The target was the bacterial macrolide export ATP-binding/permease protein MacB.

Target sequence: MDAYTPPVSTDTMLNIRGITRTYQSGATTLTALDRVTLSCRRGSWTAVMGPSGSGKSTLLNCAAGLDRPDTGQVFLDGQDIASFGEDALTTMRRTDIGFIFQRFNLVAALTAEQNVSLPLRLAGGARARSAGSVTAETLDILGLGDHLHHKPRELSGGQQQRVAVARALATRPRILFADEPTGALDSASARTVLQLLRQLVDRQAQTIMMVTHDPQAAAQADHVTFLRDGRIITTLSGADAGQIAATLAELETER

Starting minibinder: MTRREEMKKIIRNFFAEYYAKGLSYEDFRRNIKKFLLVYYGSDVTAEIDEILREAGIDELFRRR

Predicted complex (target, then binder):
């Protein structure tokens, strides 16, 4: 038994253990993450909040295998992805994770169905062969069945984000990572997207890790973790937007 | 069609959107790198910067 490597829980989808990430800019060292430990249970929605510069984006990127921590471990469904080679990371990102970007990041020359099918085609094999039917079904479920052949410029911002959600779901990932998923949306569209994400958690046991500045968005999650200066400060469970806003305001004041 | 050619097409599509919306070169560059990393792999950073320079995209943003 190794006292320094505790066992990974089988009910945990994402287990971040003591990760540190530092950036060098000339003579200056910036510590974006400082020994961060965080776990996300299967079928739960965890939101990460914090002030600008708190390390939220770096934490999300390390958890998703987009950035390699300098030290520590990241376990996705029991596998330590921080130790993966680049080919293994690429395969993992294509099949095991879904990613939702703040600015949608749809390819403008492609239709909604072509955007959604992209990760299926890149994954190859059975996923590529079934891409057409999976894409059509996914878009229909998201209320975009009549928009398969529309290009992004023909869609509202809310519709574009729903296409982006469909793209992230197309491979049926183990976990969704969402980077400010409602930050570019008006409040009505944001509520629609958040409601959709809540249904994925409640009805399909989808695991979600989201970073956001918005207490209303964070209130939809099961757990809200607060990050400041690269460190986890506290986690609230079942909190409403008022409690979340009060906690965020406290973090942004001196002390 | 090669991976690099496919990446060029994607980059030009993102450029058209970001440029029209008045977003910064750094916002564009950061977001396209993240998108391509998610879907195309980890060794793309140098290729992306080379493609941006070859297409004159960085120069077009500077002249705006």
């Amino acid at each position: 038994m190794d006292a320094y490597t505790p066992p990974v829980s089988t009910d945990t989808m994402l287990n971040i253990r003591g990760i540190t990430r530092t950036y060098q800019s000339g003579a200056t060292t910036l510590t974006a993450l400082d020994r961060v430990t965080l776990s996300c249970r299967r079928g739960s929605w965890t939101a990460v909040m914090g002030p600008s510069g708190s390390g939220k984006s770096t934490l999300l990127n390390c958890a998703a295998g987009l950035d390699r921590p300098d030290t520590g471990q990241v376990f996705l469904d029991g596998q330590d992805i921080a130790s993966f080679g680049e080919d293994a990371l690429t395969t993992m990102r294509r099949t095991d994770i879904g990613f939702i970007f703040q600015r949608f990041n749809l390819v403008a020359a492609l239709t909604a169905e072509q955007n959604v099918s992209l990760p299926l085609r890149l994954a190859g094999g059975a996923r590529a062969r079934s891409a057409g039917s999976v894409t059509a079904e996914t878009l229909d479920i998201l209320g975009l069945g009549d928009h398969l052949h529309h290009k992004p410029r023909e869609l509202s911002g809310g519709q574009q984000q729903r296409v982006a959600v469909a793209r992230a779901l197309a491979t049926r990932p183990r976990i969704l990572f969402a980077d400010e998923p409602t930050g570019a949306l008006d409040s009505a569209s944001a509520r629609t997207v958040l409601q959709l994400l809540r249904q994925l958690v409640d009805r399909q046991a989808q695991t979600i890790m989201m970073v956001t500045h918005d207490p209303q968005a964070a209130a939809q999650a099961d757990h809200v973790t607060f990050l400041r200066d690269g460190r986890i400060i506290t986690t609230l469970s079942g909190a409403d937007a008022g409690q979340i806003a009060a906690t965020l305001a406290e973090l942004e004041t001196e002390r | 069609m090669t991976r690099r050619e496919e990446m060029k097409k994607i980059i030009r599509n993102f450029f058209a959107e970001y440029y029209a919306k008045g977003l910064s070169y750094e916002d564009f560059r950061r977001n396209i790198k993240k998108f391509l990393l998610v879907y195309y792999g980890s060794d793309v950073t140098a290729e992306i910067d080379e493609i941006l320079r070859e297409a004159g995209i960085d120069e077009l943003f500077r002249r705006r």

None of these binders was made or assayed, so all structures and binding effects are predictions.

In round 1, carrying p.Phe14Tyr + p.Lys34Arg, the binder was predicted to bind worse than the parent (the best design so far, here the starting one). In helix 1, Tyr14 still lay against target Leu106 and Val107 but no longer against Asn105. In helix 2, Arg34 kept the salt bridge to target Asp179 but dropped the hydrogen bond to Asn61. Even these conservative replacements disturbed the fit, and the parent stayed.

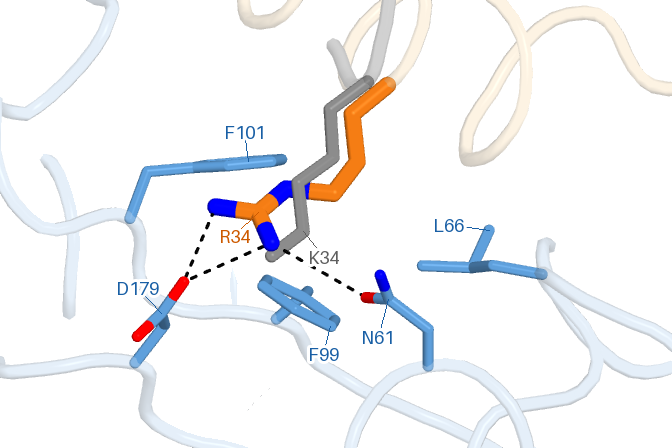
Replacement p.Lys34Arg, with the old side chain gray, the new one orange, and target Asn61, Leu66, Phe99, Phe101 and Asp179 blue. Dashes in these pictures mark polar contacts in a single prediction; the description keeps to bonds found in a majority of the models.

In round 2, as long as p.Asn13Asp + p.Leu23Asp was included, the binder was expected to outbind the parent. In helix 1, Asn13 had hydrogen-bonded to the backbone of target Ala109, whereas Asp13 reached that of Ala108 as well, plausibly because a carboxylate readily accepts bonds from backbone amides. At loop position 23, simple packing against target Arg103 became a salt bridge. Either could have helped, and both were carried forward.

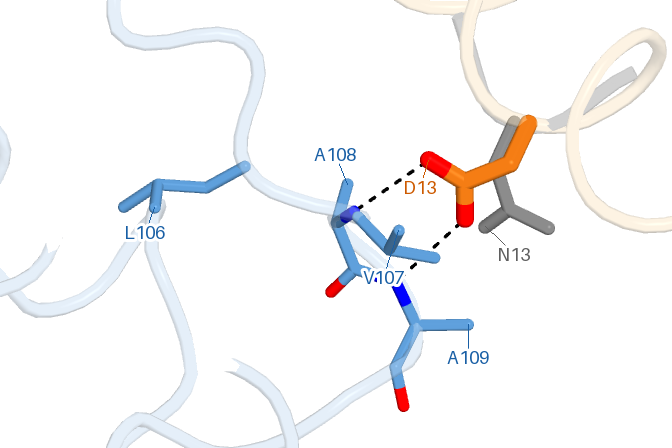
Replacement p.Asn13Asp beside target Leu106, Val107, Ala108 and Ala109.

In round 3, with p.Phe14Ser + p.Asn31Val, the modelled association with the target deteriorated sharply. Phe14 had rested on target Asn105 and Val107, but the small serine made no lasting contact, and neighboring Asp13 lost its bond to target Ala108. Position 31, in helix 2, only grazed the target before and after, so the missing ring was the likelier cause.

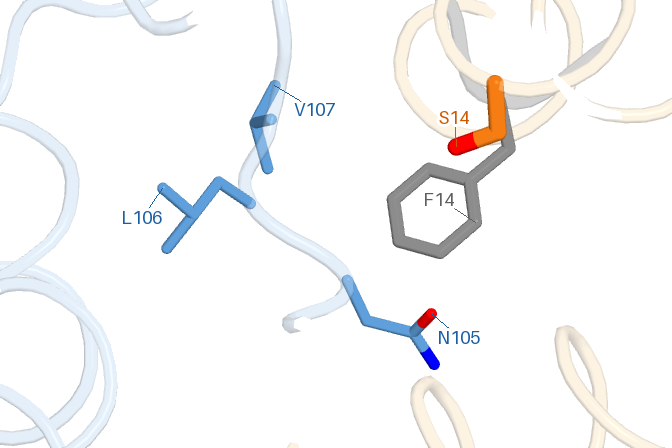
Replacement p.Phe14Ser near target Asn105, Leu106 and Val107.

In round 4, with p.Phe14Lys + p.Gly41Trp, the binder's predicted hold loosened greatly. Lys14 hydrogen-bonded to the backbone of target Asn105 and Leu106 but left Val107, and binder Tyr18 lost its bond to Asn105. Trp41, replacing a loop glycine at the fringe of the interface, packed against target Thr90 and Arg94. The new contacts apparently could not make up for disturbing these two sites.

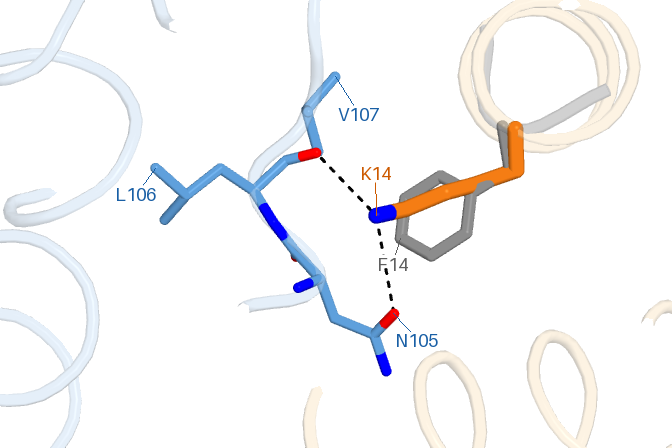
Replacement p.Phe14Lys near target Asn105, Leu106 and Val107.

In round 5, p.Asp23Glu + p.Leu37Tyr made predicted binding weaker. Glu23 preserved the salt bridge to target Arg103, although binder Tyr18 again let go of Asn105. In helix 2, Tyr37 kept the backbone hydrogen bond to target Arg93 but lost leucine's packing on Leu66, suggesting that a ring fitted poorly there.

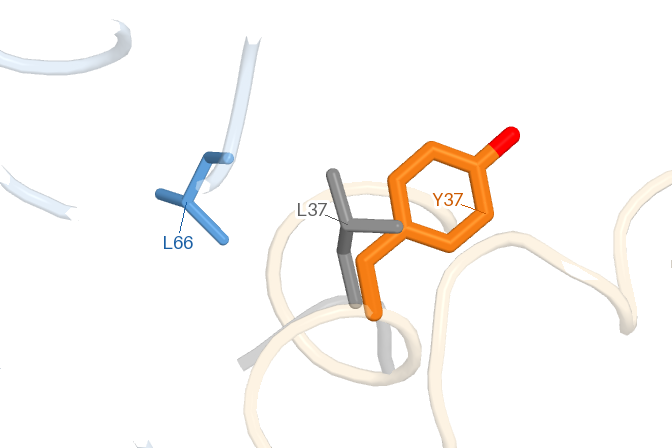
Replacement p.Leu37Tyr beside target Leu66.

In round 6, carrying p.Ile32Leu + p.Val38Leu, the binder was predicted to bind better than the parent. Both positions lay in helix 2, and 32 had no persistent target contact with either side chain. Val38 had sat against target Leu66, Phe99 and Phe101, and the longer leucine also reached Arg93 and Ile97. Fuller occupation of this largely hydrophobic patch was a plausible explanation, though it was not tested alone. Both replacements entered the parent.

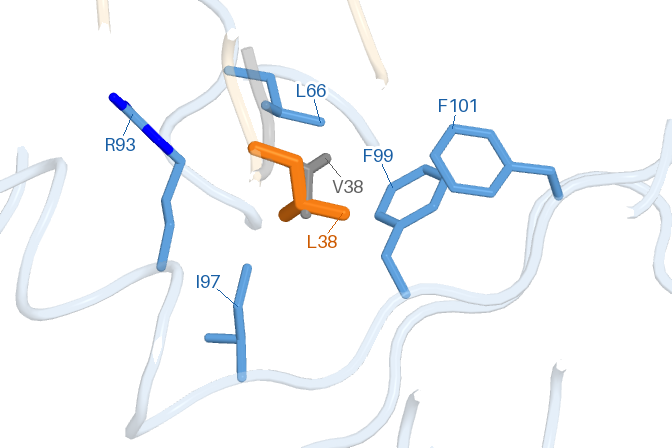
Replacement p.Val38Leu among target Leu66, Arg93, Ile97, Phe99 and Phe101.

In round 7, as long as p.Tyr39Lys + p.Gly41Asp was included, the binder was expected to underperform the parent badly. Tyr39, in helix 2, had packed against target Pro119 and Arg167 and hydrogen-bonded to the latter. A lysine would remove the ring and bring positive charge near that arginine, while aspartate would restrict the loop more than glycine. The variant could not be placed reliably on the target, so these remained conjectures.

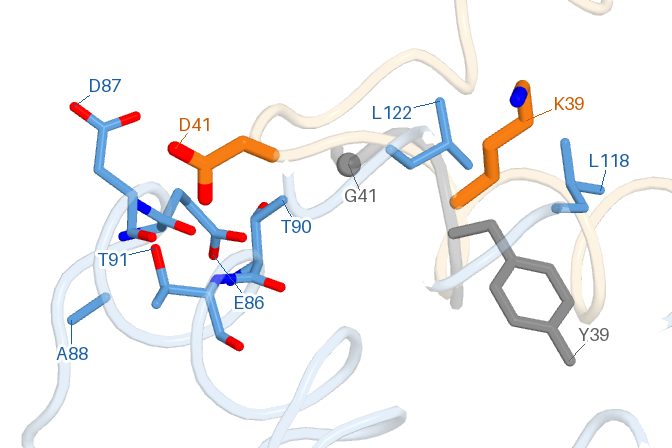
Replacements p.Tyr39Lys + p.Gly41Asp laid onto the parent's pose, near target Glu86, Thr90, Leu118 and Leu122.

In round 8, with p.Asp13Leu + p.Phe35Met, the computed association deteriorated severely. Leucine's side chain could not reproduce the bonds from Asp13 to the target backbone, and methionine removed a helix 2 ring that had lain against target Phe101, Val107 and Leu118. No dependable binding geometry emerged to show which loss mattered more.

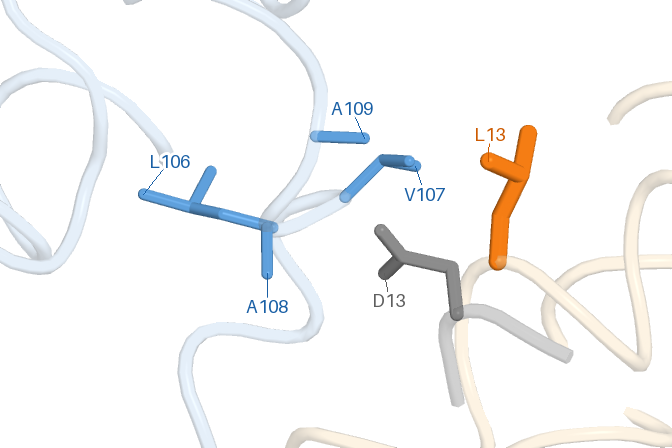
Replacement p.Asp13Leu beside target Leu106, Val107, Ala108 and Ala109.

In round 9, with p.Asp13Gln + p.Leu37Ile, the predicted hold on the target loosened greatly. The longer, neutral Gln13 bonded to the backbone of target Leu106 and Ala108 instead of Ala108 and Ala109, and stopped packing on Val107. Binder Glu17 and Asn31 also lost contacts with that target loop. Ile37 still packed on target Leu66 and Arg93, but without the backbone bond to Arg93. The wider disruption pointed tentatively to position 13.

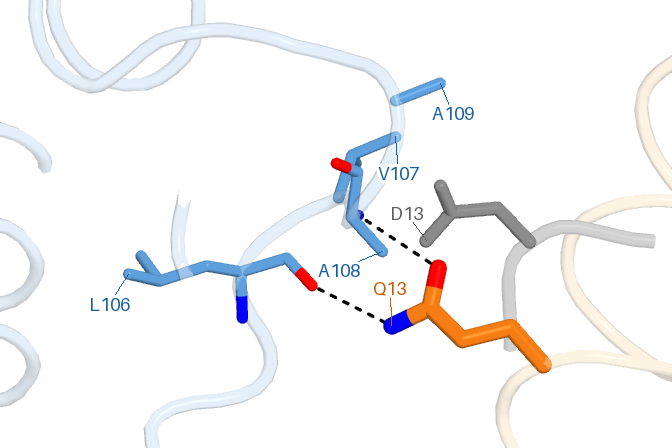
Replacement p.Asp13Gln beside target Leu106, Val107, Ala108 and Ala109.

In round 10, p.Asp23Tyr + p.Phe35Leu made predicted binding much weaker. Tyr23 traded the salt bridge with target Arg103 for a hydrogen bond and packing. Leu35 retained target Phe101 but not Val107 or Leu118, and binder Asp13 and Glu17 came away from Ala108. The smaller side chain at 35 may have left helix 1 less well seated.

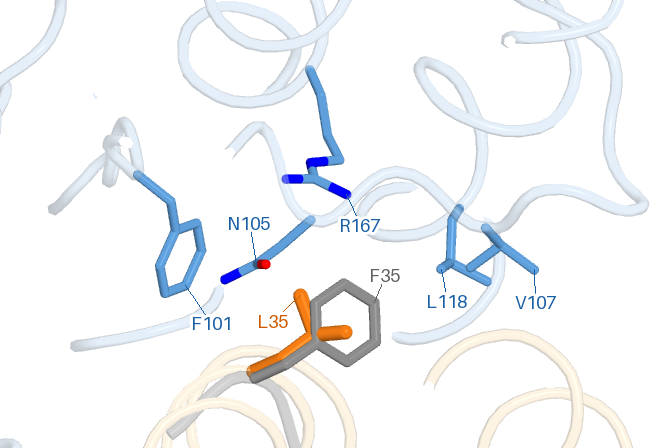
Replacement p.Phe35Leu with target Phe101, Asn105, Val107, Leu118 and Arg167.

In round 11, carrying p.Phe35Leu + p.Ser42Asp, the binder was predicted to bind far worse than the parent. Leu35 again touched only target Phe101, and Asp13 again parted from Ala108, which strengthened the case for phenylalanine. In the loop, Ser42 had hydrogen-bonded to target Glu86. Asp42 lost that bond, as might be expected between two acids, and merely brushed Thr90 and Arg94.

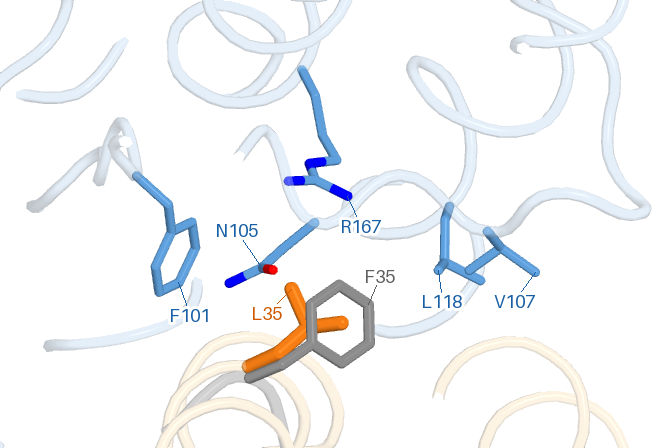
Replacement p.Phe35Leu near target Phe101, Val107 and Leu118.

In round 12, as long as p.Phe14Asn + p.Leu37Tyr was included, the binder was expected to fall far behind the parent. Asn14 touched target Phe104 rather than Asn105, and Asp13 lost Val107 and Ala108, much as it had beside Ser14. Tyr37 hardly met target Leu66 or Arg93, both of which leucine had engaged. Both helices thus appeared less well anchored.

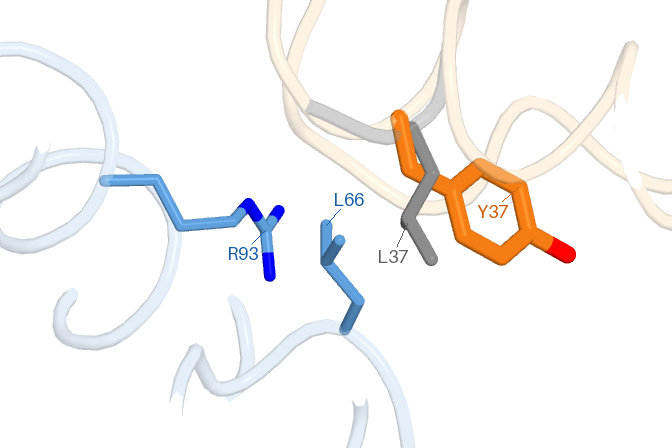
Replacement p.Leu37Tyr beside target Leu66 and Arg93.

In round 13, with p.Leu37Phe + p.Tyr40Ile, the modelled association deteriorated. Phe37 kept the backbone bond to target Arg93 but no longer packed on it or on Leu66, suggesting that tyrosine's trouble had been its ring rather than its hydroxyl. At the end of helix 2, Ile40 preserved the contact with target Leu122 and added a backbone bond to Arg94.

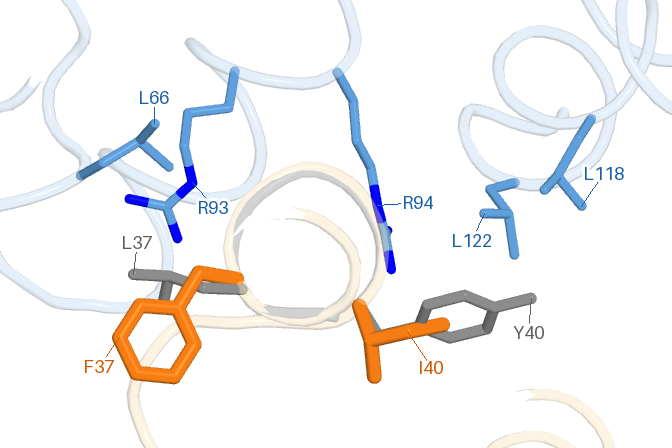
Replacements p.Leu37Phe + p.Tyr40Ile with target Leu66, Arg93, Arg94, Leu118 and Leu122.

In round 14, with p.Lys9Phe + p.Leu37Ile, the binder's predicted hold tightened. Lys9, in helix 1, had made no regular contact, whereas Phe9 covered target Val107 and Ala109, a nonpolar surface suited to a ring. Ile37 behaved as in round 9, keeping its packing on target Leu66 and Arg93 without the backbone bond. The new ring probably supplied the gain, despite a few contacts lost elsewhere, and isoleucine now looked at least tolerable. Both were carried forward.

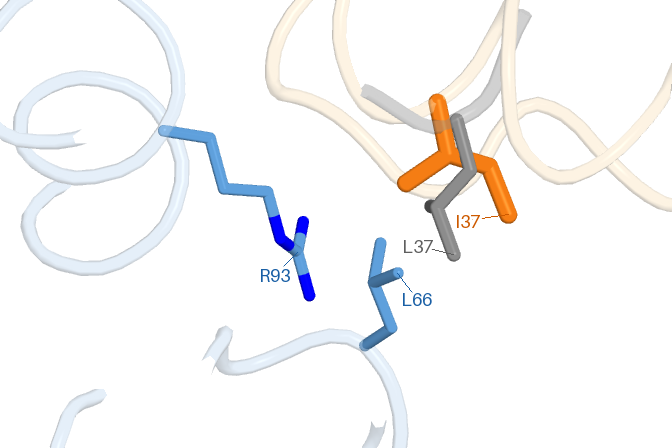
Replacement p.Leu37Ile beside target Leu66 and Arg93.

In round 15, p.Asp13Leu + p.Phe14Asn made predicted binding far weaker, and the model settled on no trustworthy complex. The pair removed both the side chain that bonded to the backbone of target Ala108 and Ala109 and the ring resting on Asn105. Phe9 apparently could not anchor helix 1 without them.

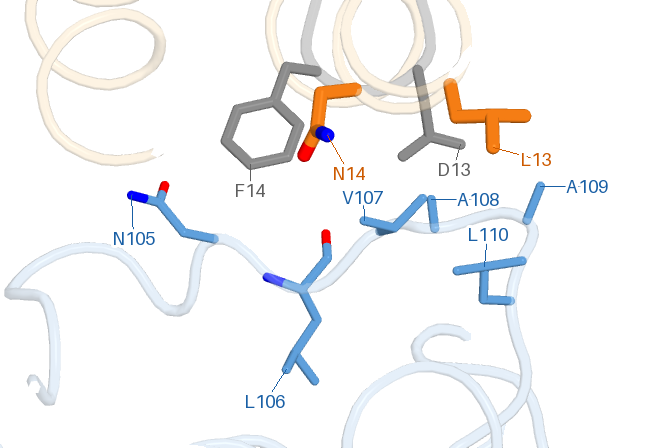
Replacements p.Asp13Leu + p.Phe14Asn along the target from Asn105 to Leu110.

In round 16, carrying p.Tyr18Gln + p.Asn31Gln, the binder was predicted to bind worse than the parent. Tyr18, in helix 1, had packed on target Arg103 and hydrogen-bonded to Asn105, and Asn31 had also bonded to Asn105. Both glutamines made only glancing contact, so polarity alone seemed unable to hold this site.

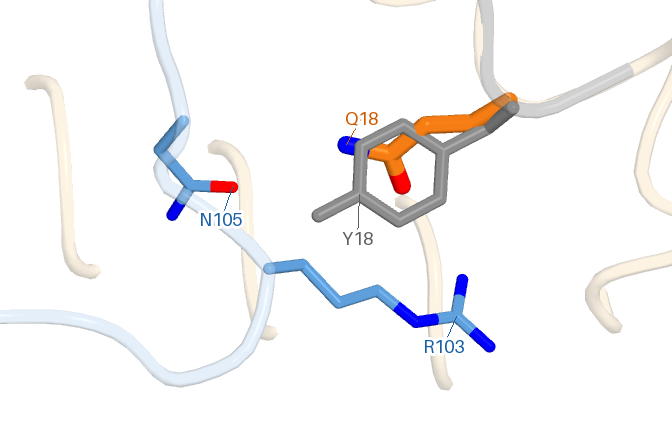
Replacement p.Tyr18Gln near target Arg103 and Asn105.

In round 17, as long as p.Asn31Gln + p.Leu52Ile was included, the binder was expected to track the parent closely. With Tyr18 present, Gln31 kept the hydrogen bond to target Asn105, implicating the missing tyrosine in the previous round. Position 52, in helix 3, stayed clear of the target. The parent was retained.

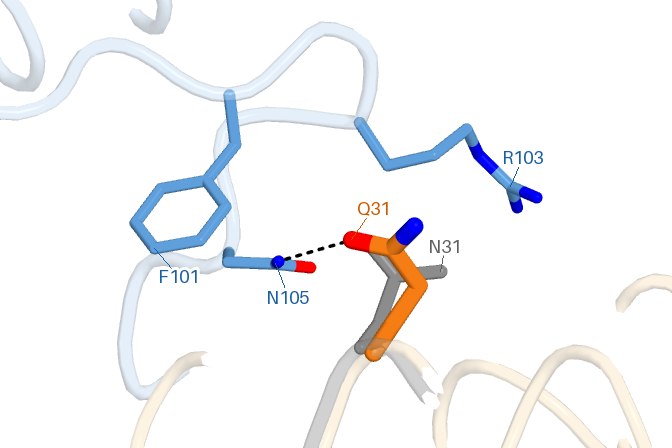
Replacement p.Asn31Gln near target Phe101, Arg103 and Asn105.

In round 18, with p.Phe28Tyr + p.Asn31Gln, the computed association seemed to hold. Neither ring at position 28, in helix 2, engaged the target consistently, and Gln31 once more stood in for asparagine at target Asn105. Neither replacement was adopted.

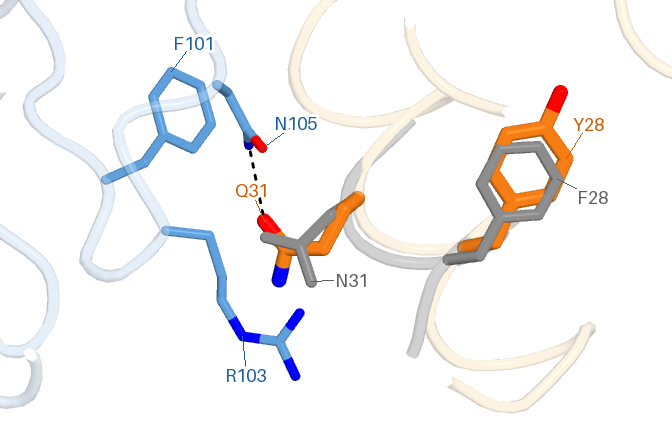
Replacements p.Asn31Gln + p.Phe28Tyr, with target Phe101, Arg103 and Asn105.

The best design came from round 14 and carried p.Lys9Phe + p.Asn13Asp + p.Leu23Asp + p.Ile32Leu + p.Leu37Ile + p.Val38Leu. It was predicted to bind far better than the starting design, with a confidently modelled interface.

Final sequence: MTRREEMKFIIRDFFAEYYAKGDSYEDFRRNLKKFLILYYGSDVTAEIDEILREAGIDELFRRR

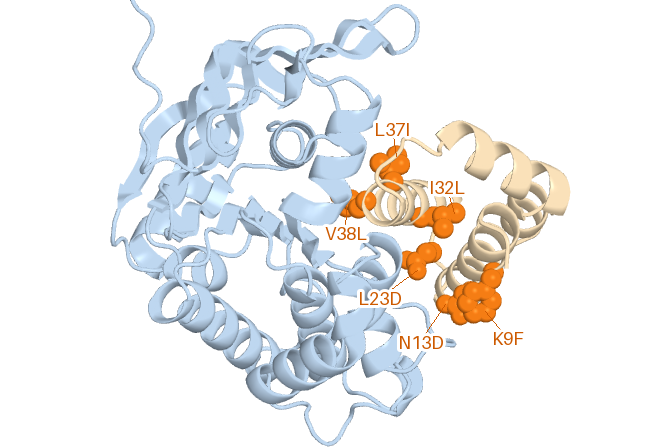
The whole final complex, with the target pale blue, the binder pale orange and the side chains that differ from the start as orange spheres.

Along the target loop from Arg103 to Ala109, the predictions favored a mix of rings and short polar side chains. Binder Phe9 covered target Val107 and Ala109, Asp13 bonded to the backbone, Phe14 and Tyr18 met Asn105, and Asp23 paired with Arg103. Position 31 accepted either asparagine or glutamine.

Around target Leu66, Phe99 and Phe101, they favored binder Phe35, a branched aliphatic residue at 37 and leucine at 38, with Lys34 reaching target Asn61 and Asp179. Binder Tyr39 and Tyr40 covered target Leu122, followed by a glycine at 41 whose backbone bonded to target Thr90 and Arg93.

The changes to avoid were any of those tried at Asp13, Phe14 or Phe35, rings at 37, loss of Tyr18 or Tyr39, and charge or bulk at 41 and 42. Because replacements always came in pairs, the preferences seen repeatedly, at 13, 14, 35 and 37, were the best supported.